# Changing an antibody Fv against a Loktanella AsnC family transcriptional regulator

The target, an AsnC family transcriptional regulator from Loktanella, or possibly one domain of it: MTTCVFVQIRCTPGTTYDVADAIALREIHSELYSTSGDFDLLMKAYVPTDRDVGHFINESVAGIKGIERTLTTLTFKAF

The starting Fv, numbered sequentially along VH and along VL: VH: QVQLVQSGGGVVQPGRSLKLSCLASGYTFTDHFMNWVKQRPGRGLEWIGRINTYKGRIHYNQDFKDRFTISRDKSKNTLYLQMNSLRPEDTAVYYCARGGIPRFYDWGQGTLVTVSS VL: DIQMTQSPSTLSASVGDRVTITCKASENIDIRLSWYQQKPGKAPKLLIYGISNLDTGVPSRFSGSGSGTDFTLTISSLQPDDFATYYCGQSSLTSATFGQGTKVEVK

Predicted complex (target, then binder):
């Protein structure tokens, strides 16, 4: 069983493509998009229900240079 | 400064095997995808495959999957291409390239492989 | 498989000319389009990634445009250093393909 989460990622200017490559190496996302607004990337991931979501996401993006902040949104039900 | 230094090429007879090497320096090896690209004389570029140097997952162009194997040694910062059952149409320059999506931003100098009797 | 088709195959031009090379993808590749320059006996060199972003150190006379399936590389005023072969390429997680190349040669 998994929980679907969305992670918005704000990147240091000029690093968005490098951050996207680093995320791809972690093989954690199902989808990854560039976005407009206060954040630069949007990641969709499925977190195992036996794992702490915050810890899982933090381990998944930890140490990636160019990430300034993240905002994780949990989901409850798909329509 | 990023450097990709290739070795291991040469002239071989059809049916034989050859292992190419690509030594990487100037960056953290496991932070980037690595690729192999083939270029036959007078022809364009043909992607062979890509390895996730961090996780080890490999994606191949299906045209190469049955005879070519990509691997890496993280402790030596080295990418490899094992080429088996070589054919005359495998005669080409082989490049290693650093990069993922959407681009290949660093390339090795190329290694010539000649398959002839 | 995604096929990348470039045109023209060969282009004769003089220093100072505006050069346009086109690349067509067999399906929508979003922004996963890059351009490479290759001189004889040398490895390819990245010029443009994500359709229109110049790689570091690439002269501003190079520009890229397009969307979806149709892409263009433009050299606004050809210089002697620009005589080379140019490739478009797409790259996703699971595959990459290149166009056949466009040789830009002295008229």
């Amino acid at each position: 069983m998994t929980t679907c989460v969305f992670v918005q990622i704000r990147c240091t200017p000029g690093t968005t493509y490098d951050v996207a490559d680093a995320i791809a190496l972690r093989e954690i996302h199902s989808e990854l998009y560039s976005t407009s607004g206060d954040f630069d990337l949007l990641m969709k991931a499925y977190v195992p229900t036996d794992r702490d979501v915050g810890h899982f996401i933090n381990e998944s993006v930890a140490g990636i240079k160019g990430i300034e902040r993240t905002l994780t949104t949990l989901t409850f039900k798909a329509f | 400064q990023v450097q990709l230094v290739q070795s291991g090429g040469g002239v071989v007879q059809p049916g034989r095997s050859l292992k190419l090497s690509c030594l990487a320096s100037g960056y953290t090896f496991t932070d980037h995808f690595m690729n192999w690209v083939k270029q036959r004389p007078g022809r364009g570029l043909e992607w062979i495959g890509r390895i996730n140097t961090y996780k080890g997952r490999i994606h191949y162009n299906q045209d190469f999957k049955d005879r070519f194997t990509i691997s890496r040694d993280k402790s030596k910062n080295t990418l490899y291409l094992q080429m088996n059952s070589l054919r005359p149409e495998d005669t080409a320059v082989y490049y290693c390239a650093r990069g993922g999506i959407p681009r290949f931003y660093d390339w090795g100098q190329g290694t010539l492989v000649t398959v002839s009797s | 498989d995604i096929q990348m088709t470039q045109s023209p195959s060969t282009l004769s031009a003089s220093v100072g000319d505006r050069v346009t090379i086109t690349c067509k993808a067999s399906e929508n590749i979003d922004i996963r389009l890059s351009w490479y320059q290759q001189k004889p006996g040398k490895a390819p060199k990245l010029l443009i990634y994500g359709i229109s972003n110049l790689d570091t150190g690439v002269p501003s006379r190079f520009s890229g445009s397009g969307s979806g399936t149709d892409f263009t590389l433009t050299i606004s005023s050809l210089q002697p250093d620009d005589f080379a072969t140019y490739y478009c390429g797409q790259s996703s997680l699971t595959s990459a393909t290149f166009g056949q190349g466009t040789k830009v040669e002295v008229k």

All structures here were modeled, so every binding effect is a prediction, not a measurement.

## Trial 1: VH N to L at position 52 and K to R at position 55

These changes rendered the binder less potent in the prediction. In CDR-H2, N52 had hydrogen-bonded to the target's L25 backbone and E27, while K55 lay against E27. Leucine's side chain cannot form such bonds, a plausible cost, but the variant could not be placed reliably. The starting design remained the template, the best design so far.

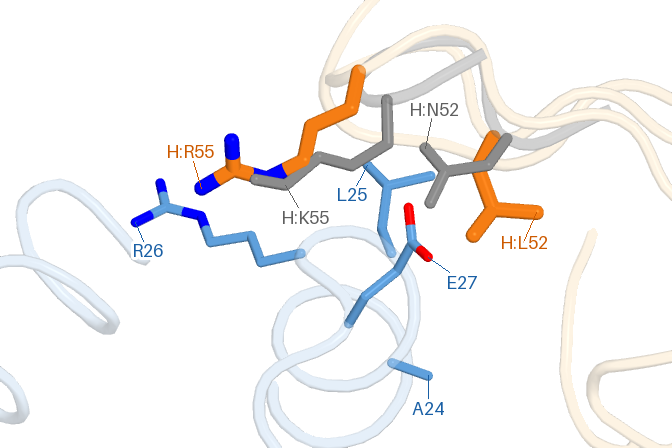
VH N to L at position 52 and K to R at position 55 near target L25 and E27, with old side chains gray, new ones orange and target residues blue. Dashes in these pictures mark polar contacts in a single prediction; the description keeps to bonds found in a majority of the models.

## Trial 2: VH F to Y at position 33, T to E at position 53 and Y to V at position 54

Predicted affinity decreased relative to the template. F33 of CDR-H1 had covered the target's helical A24 and L25, T53 had grazed L25, and Y54 had rested against R26. Adding a hydroxyl and a charge near this nonpolar patch may have been unfavorable, though the variant's position was too uncertain to tell.

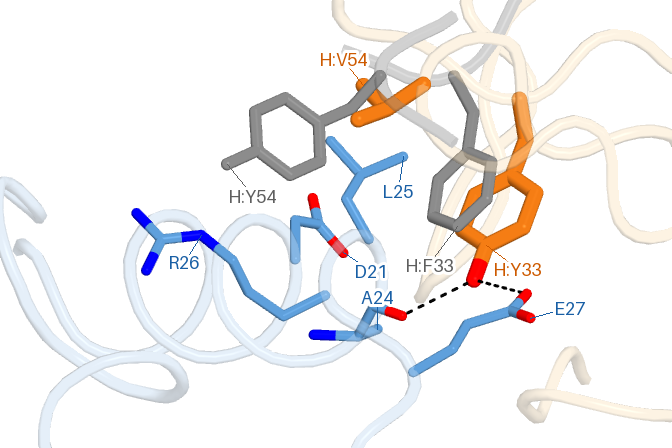
VH F to Y at position 33 and Y to V at position 54, near target A24, L25 and R26.

## Trial 3: VH N to W at position 52 and K to E at position 55; VL N to M at position 53

In this binder, the combination was predicted to impair binding severely. No dependable pose emerged. Tryptophan replaced N52's hydrogen-bonding amide with a bulky ring, and glutamate at VH 55 might have repelled the target's E27. VL N53, in CDR-L2, had only brushed the target's Y17.

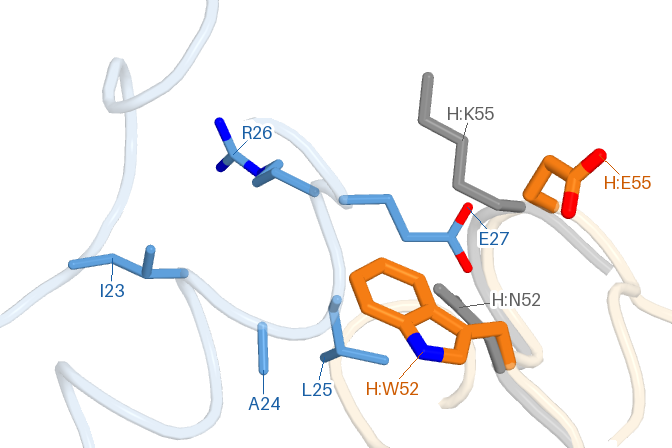
VH N to W at position 52 and K to E at position 55, overlaid on the earlier pose near target L25 and E27.

## Trial 4: VH P to D at position 102; VL Y to F at position 49 and G to F at position 50

This variant was a stronger predicted binder and became the template. Both VL phenylalanines, at framework position 49 and CDR-L2 position 50, lay against the target's Y17, whereas D102 in CDR-H3 lost proline's hold on it.

VH Y105 gained a hydrogen bond to the target's D21, and VH D31 and I101 reached A22 and A24. Meanwhile I101 lost its backbone bond to D21, VH R103 its salt bridge to D18, and VL I31 its contact with Y17. These trades singled out no cause.

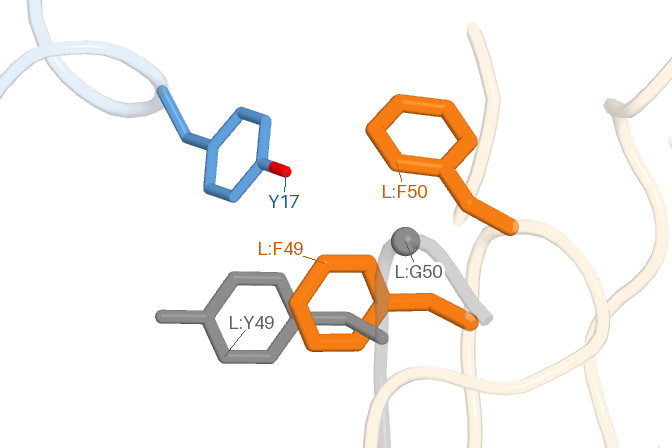
VL Y to F at position 49 and G to F at position 50, beside target Y17.

## Trial 5: VH Y to G at position 54; VL F to K at position 50

For the modeled complex, this pair was strongly affinity-reducing. Y54 had spanned the target's L25 and R26, and F50 had met Y17. Losing both rings presumably removed useful packing, but the model could not settle on a pose.

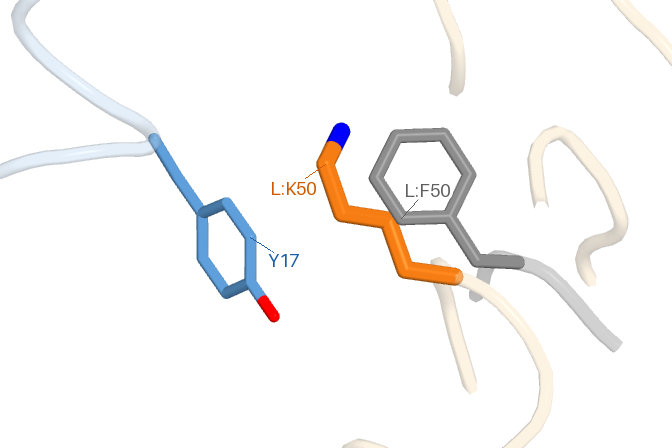
VL F to K at position 50, beside target Y17.

## Trial 6: VH H to Y at position 32, R to I at position 57 and Y to N at position 105

In silico, these changes lowered affinity. Y32 in CDR-H1 gained a hydrogen bond to the target's D18 and contact with D21. However, isoleucine could not replace the salt bridge from R57, in CDR-H2, to the target's E27, and N105 gave up the bond to D21. The losses apparently outweighed the gains.

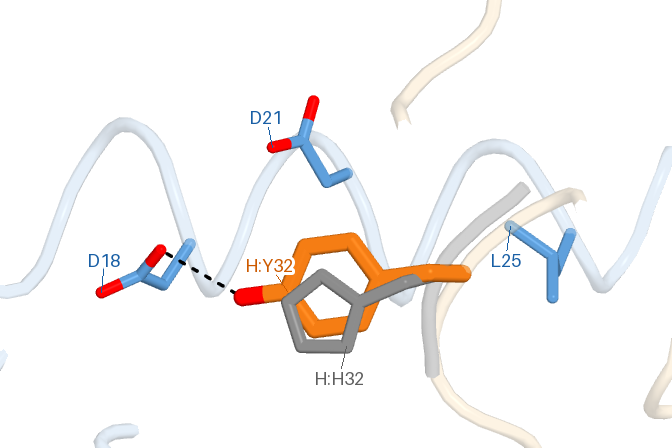
VH H to Y at position 32, near target D18, D21 and L25.

## Trial 7: VH T to I at position 30 and R to K at position 103

This pair left the binder less potent in the prediction. Position 30 in CDR-H1 skimmed the target's L25 either way. R103 had formed a salt bridge with the target's D21, whereas K103 made no lasting contact. Arginine's reach and broad guanidinium group may have mattered beyond its charge.

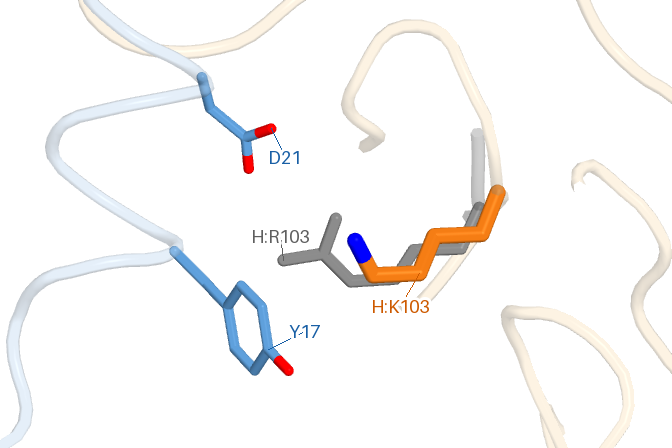
VH R to K at position 103, near target Y17 and D21.

## Trial 8: VH D to F at position 31 and N to I at position 52

Computed affinity fell below the template's. The binder adopted a different pose, with F31 against the target's Y17, A20, L32, Y33, S34 and L41, and a backbone hydrogen bond to L32. I52 lost asparagine's bonds to the target's L25 and E27. The new hydrophobic patch seemingly did not repay leaving the old arrangement.

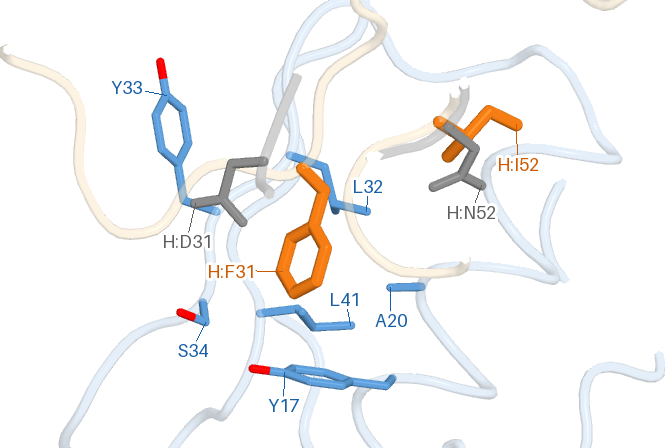
VH D to F at position 31 and N to I at position 52, with the old binder overlaid on the new pose, near target Y17, A20 and L32.

## Trial 9: VL F to Y at position 49 and F to G at position 50

Introduced together, these changes improved predicted binding and were carried forward. Y49 still met the target's Y17, while G50 hardly reached it. VH I101 regained its backbone bond to the target's D21 and settled against A20 and D21, although VH Y105 and VL N53 lost hydrogen bonds. Removing the ring at 50 may have let CDR-H3 seat better.

With VL restored, this template differed from the start only by VH D102. That change therefore helped on its own, while the phenylalanine pair had held it back.

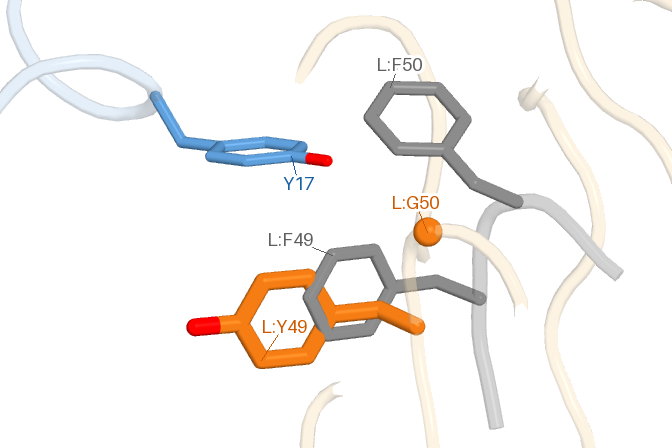
VL F to Y at position 49 and F to G at position 50, beside target Y17.

## Trial 10: VH F to Y at position 33 and R to A at position 57

This variant was a much weaker predicted binder. It had no trustworthy pose. Alanine could not reproduce R57's salt bridge to the target's E27, and tyrosine again added polarity where F33 had covered A24 and L25. Either could have contributed.

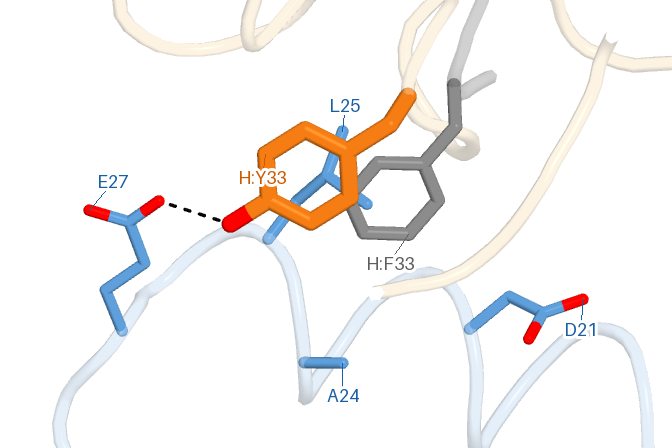
VH F to Y at position 33, near target A24 and L25.

## Trial 11: VH R to L at position 57 and G to K at position 100

In the modeled complex, these changes sharply reduced affinity. L57 touched the target's E27 but could not pair with its charge. K100, in CDR-H3, gained a salt bridge to the target's D21, yet neighboring I101 lost its backbone bond to D21 and its contact with A20. The new ion pair may have come at the expense of the loop's fit.

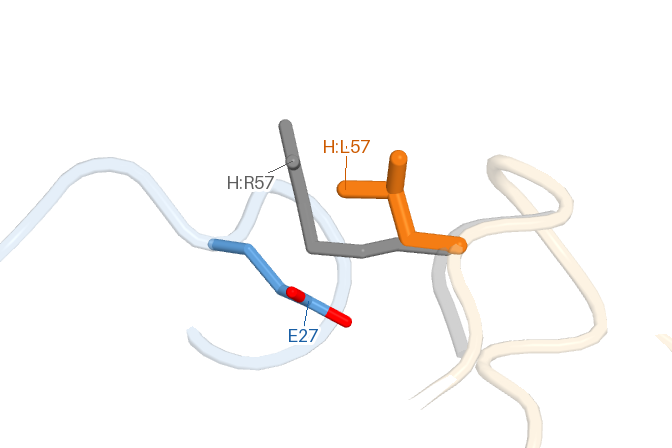
VH R to L at position 57 beside target E27, with the old binder overlaid on the new pose.

## Trial 12: VH K to W at position 55 and G to N at position 100; VL N to F at position 53

In silico, this set lowered affinity greatly. W55 hydrogen-bonded to the target's backbone at L25 and R26, N100 bonded to D21, and VL F53 found no stable partner. The pose shifted, and VH Y54, R57 and I101 lost packing against L25, E27 and A20, respectively, perhaps outweighing the added bonds.

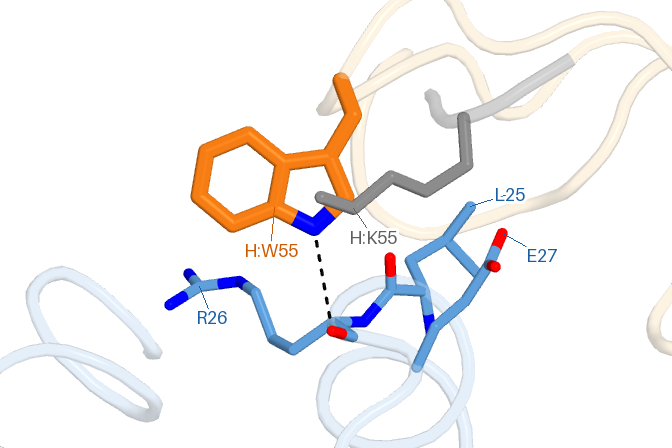
VH K to W at position 55, near target L25, R26 and E27.

## Trial 13: VH T to N at position 30 and G to A at position 100; VL G to P at position 50

These changes made the binder less potent in the prediction. None of these residues had much target contact before or after. Nevertheless, VH I101 lost its hold on the target's A20 and D21, suggesting that even a methyl group at 100 could disturb the loop, although the other changes could also have been responsible.

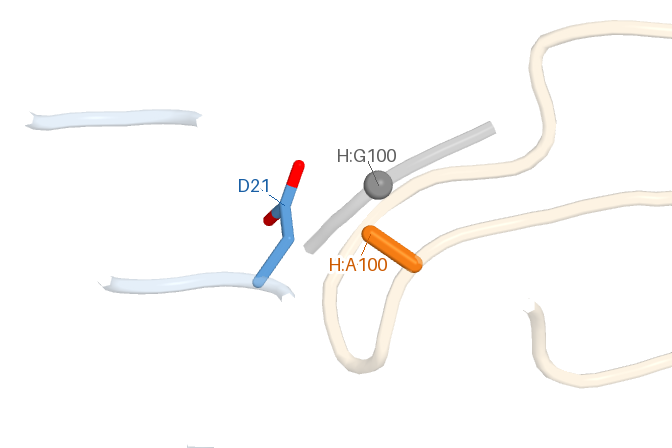
VH G to A at position 100, beside target D21.

## Trial 14: VH T to P at position 53 and D to M at position 102

Predicted affinity increased, and this variant became the template. D102 had come to lie against the target's Y17, but with its negative charge close to D21. Methionine kept the Y17 contact without that likely repulsion, and VL I31 rejoined Y17. P53, like threonine, only grazed the target's L25, which VH Y54 stopped packing against. Proline might have stiffened CDR-H2, so the credit could not be divided.

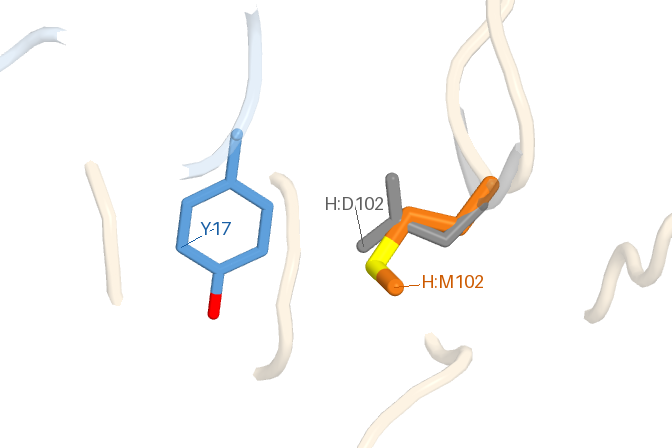
VH D to M at position 102, beside target Y17.

## Trial 15: VH R to V at position 57 and G to S at position 100

Added to the template, this pair badly impaired predicted binding. V57 touched the target's E27 without a salt bridge, and a new hydrogen bond from VH H59 to E27 apparently did not compensate. S100 bonded to the target's D21 while I101 lost its contacts there, echoing trial 11.

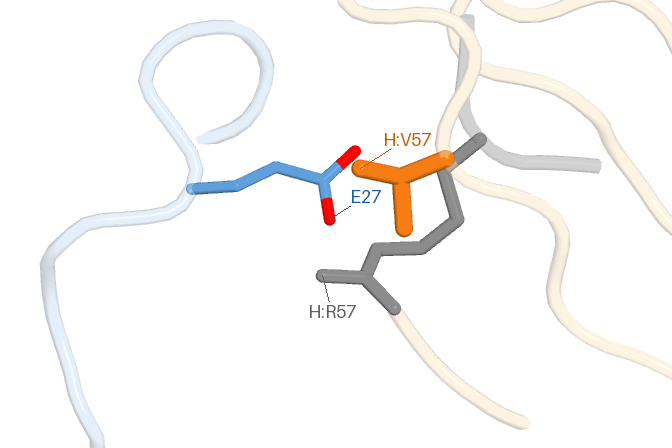
VH R to V at position 57, beside target E27.

## Trial 16: VH F to L at position 33, R to K at position 57 and I to H at position 101

This variant was a far weaker binder in the model. The smaller L33 reached the target's L25 but not A24, and K57, despite its charge, lost the salt bridge to E27. H101 kept isoleucine's contacts and added a hydrogen bond to the target's D21, so the contacts pointed more toward positions 33 and 57.

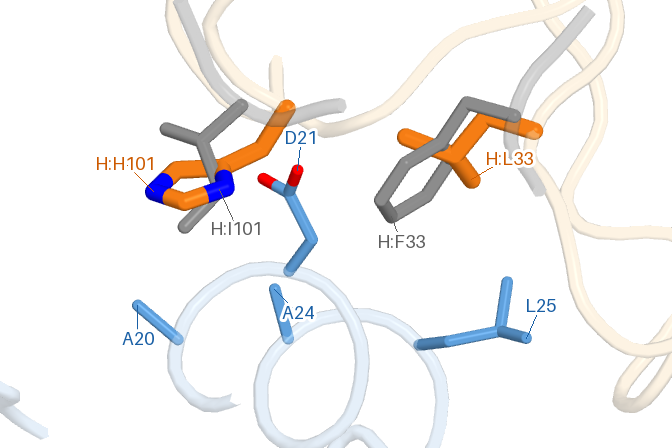
VH I to H at position 101 and F to L at position 33, near target A20, D21, A24 and L25.

## Trial 17: VH K to Y at position 55 and I to F at position 101

For the computed complex, this pair was markedly affinity-reducing. Y55 kept lysine's contacts with the target's R26 and E27 but lacked its charge. F101 no longer reached A24, and VH R103 lost both its Y17 contact and its D21 salt bridge. A flat ring may have fitted this helix less well than branched isoleucine.

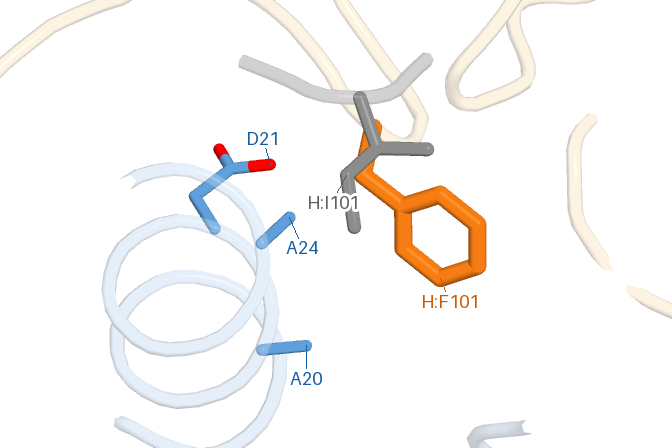
VH I to F at position 101, near target A20, D21 and A24.

## Trial 18: VH D to E at position 31 and F to K at position 33

In silico, these changes lowered affinity substantially. Position 31 stayed marginal, while K33 retained the target's L25 but lost A24. VH I101 also left A24, and R103 lost Y17 and D21, despite new Y17 contacts from I101 and CDR-L1. Lysine was probably a poor match for this nonpolar patch.

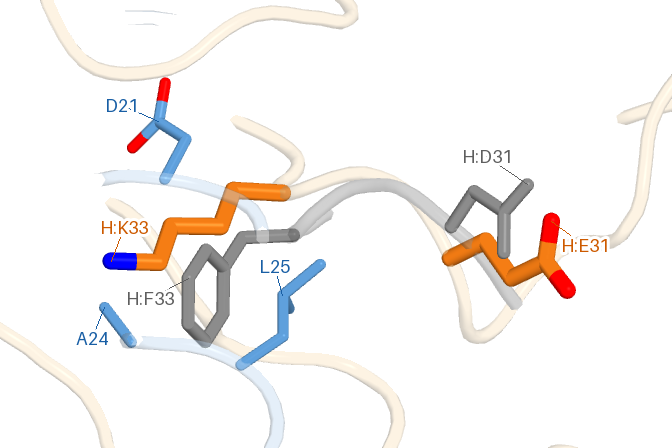
VH F to K at position 33 and D to E at position 31, near target D21, A24 and L25.

## The final design and what the target wants

The best design came from trial 14, carrying VH T to P at position 53 and P to M at position 102. It was predicted to bind far better than the start, with moderate confidence in its interface.

Its sequence was: VH: QVQLVQSGGGVVQPGRSLKLSCLASGYTFTDHFMNWVKQRPGRGLEWIGRINPYKGRIHYNQDFKDRFTISRDKSKNTLYLQMNSLRPEDTAVYYCARGGIMRFYDWGQGTLVTVSS VL: DIQMTQSPSTLSASVGDRVTITCKASENIDIRLSWYQQKPGKAPKLLIYGISNLDTGVPSRFSGSGSGTDFTLTISSLQPDDFATYYCGQSSLTSATFGQGTKVEVK

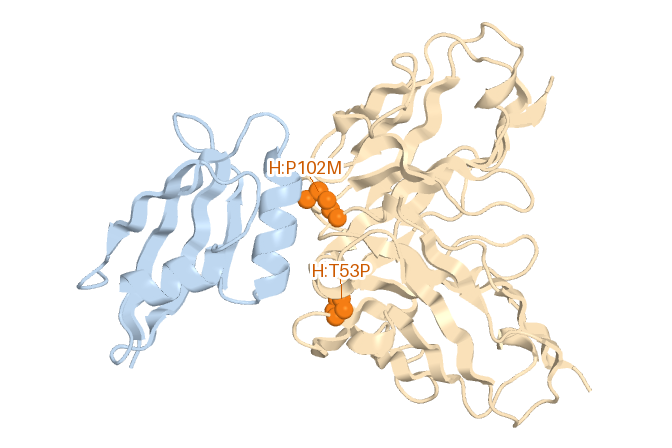
The final complex, with the target pale blue, the binder pale orange and side chains that differ from the start as orange spheres.

The predictions favored nonpolar cover for the target's helix: VH F33 over A24 and L25, branched VH I101 over A20, D21 and A24, and VH M102, VL I31 and VL Y49 around Y17. They favored arginines at the acidic sites, VH R103 for D18 and D21 and VH R57 for the loop residue E27, with no successful lysine substitute at either. VH N52 supplied a small amide for the L25 backbone and E27, while VH K55 lay along R26 and E27.

They argued against side chains at VH 100, bulk at VL 50, hydrophobic replacements at VH 52 or 57, added polarity at VH 33, and probably an acid at VH 102 when methionine could serve. Because changes came in groups, most of these preferences remained inferences. New hydrogen bonds repeatedly failed to rescue predicted affinity when the established packing and salt bridges were lost.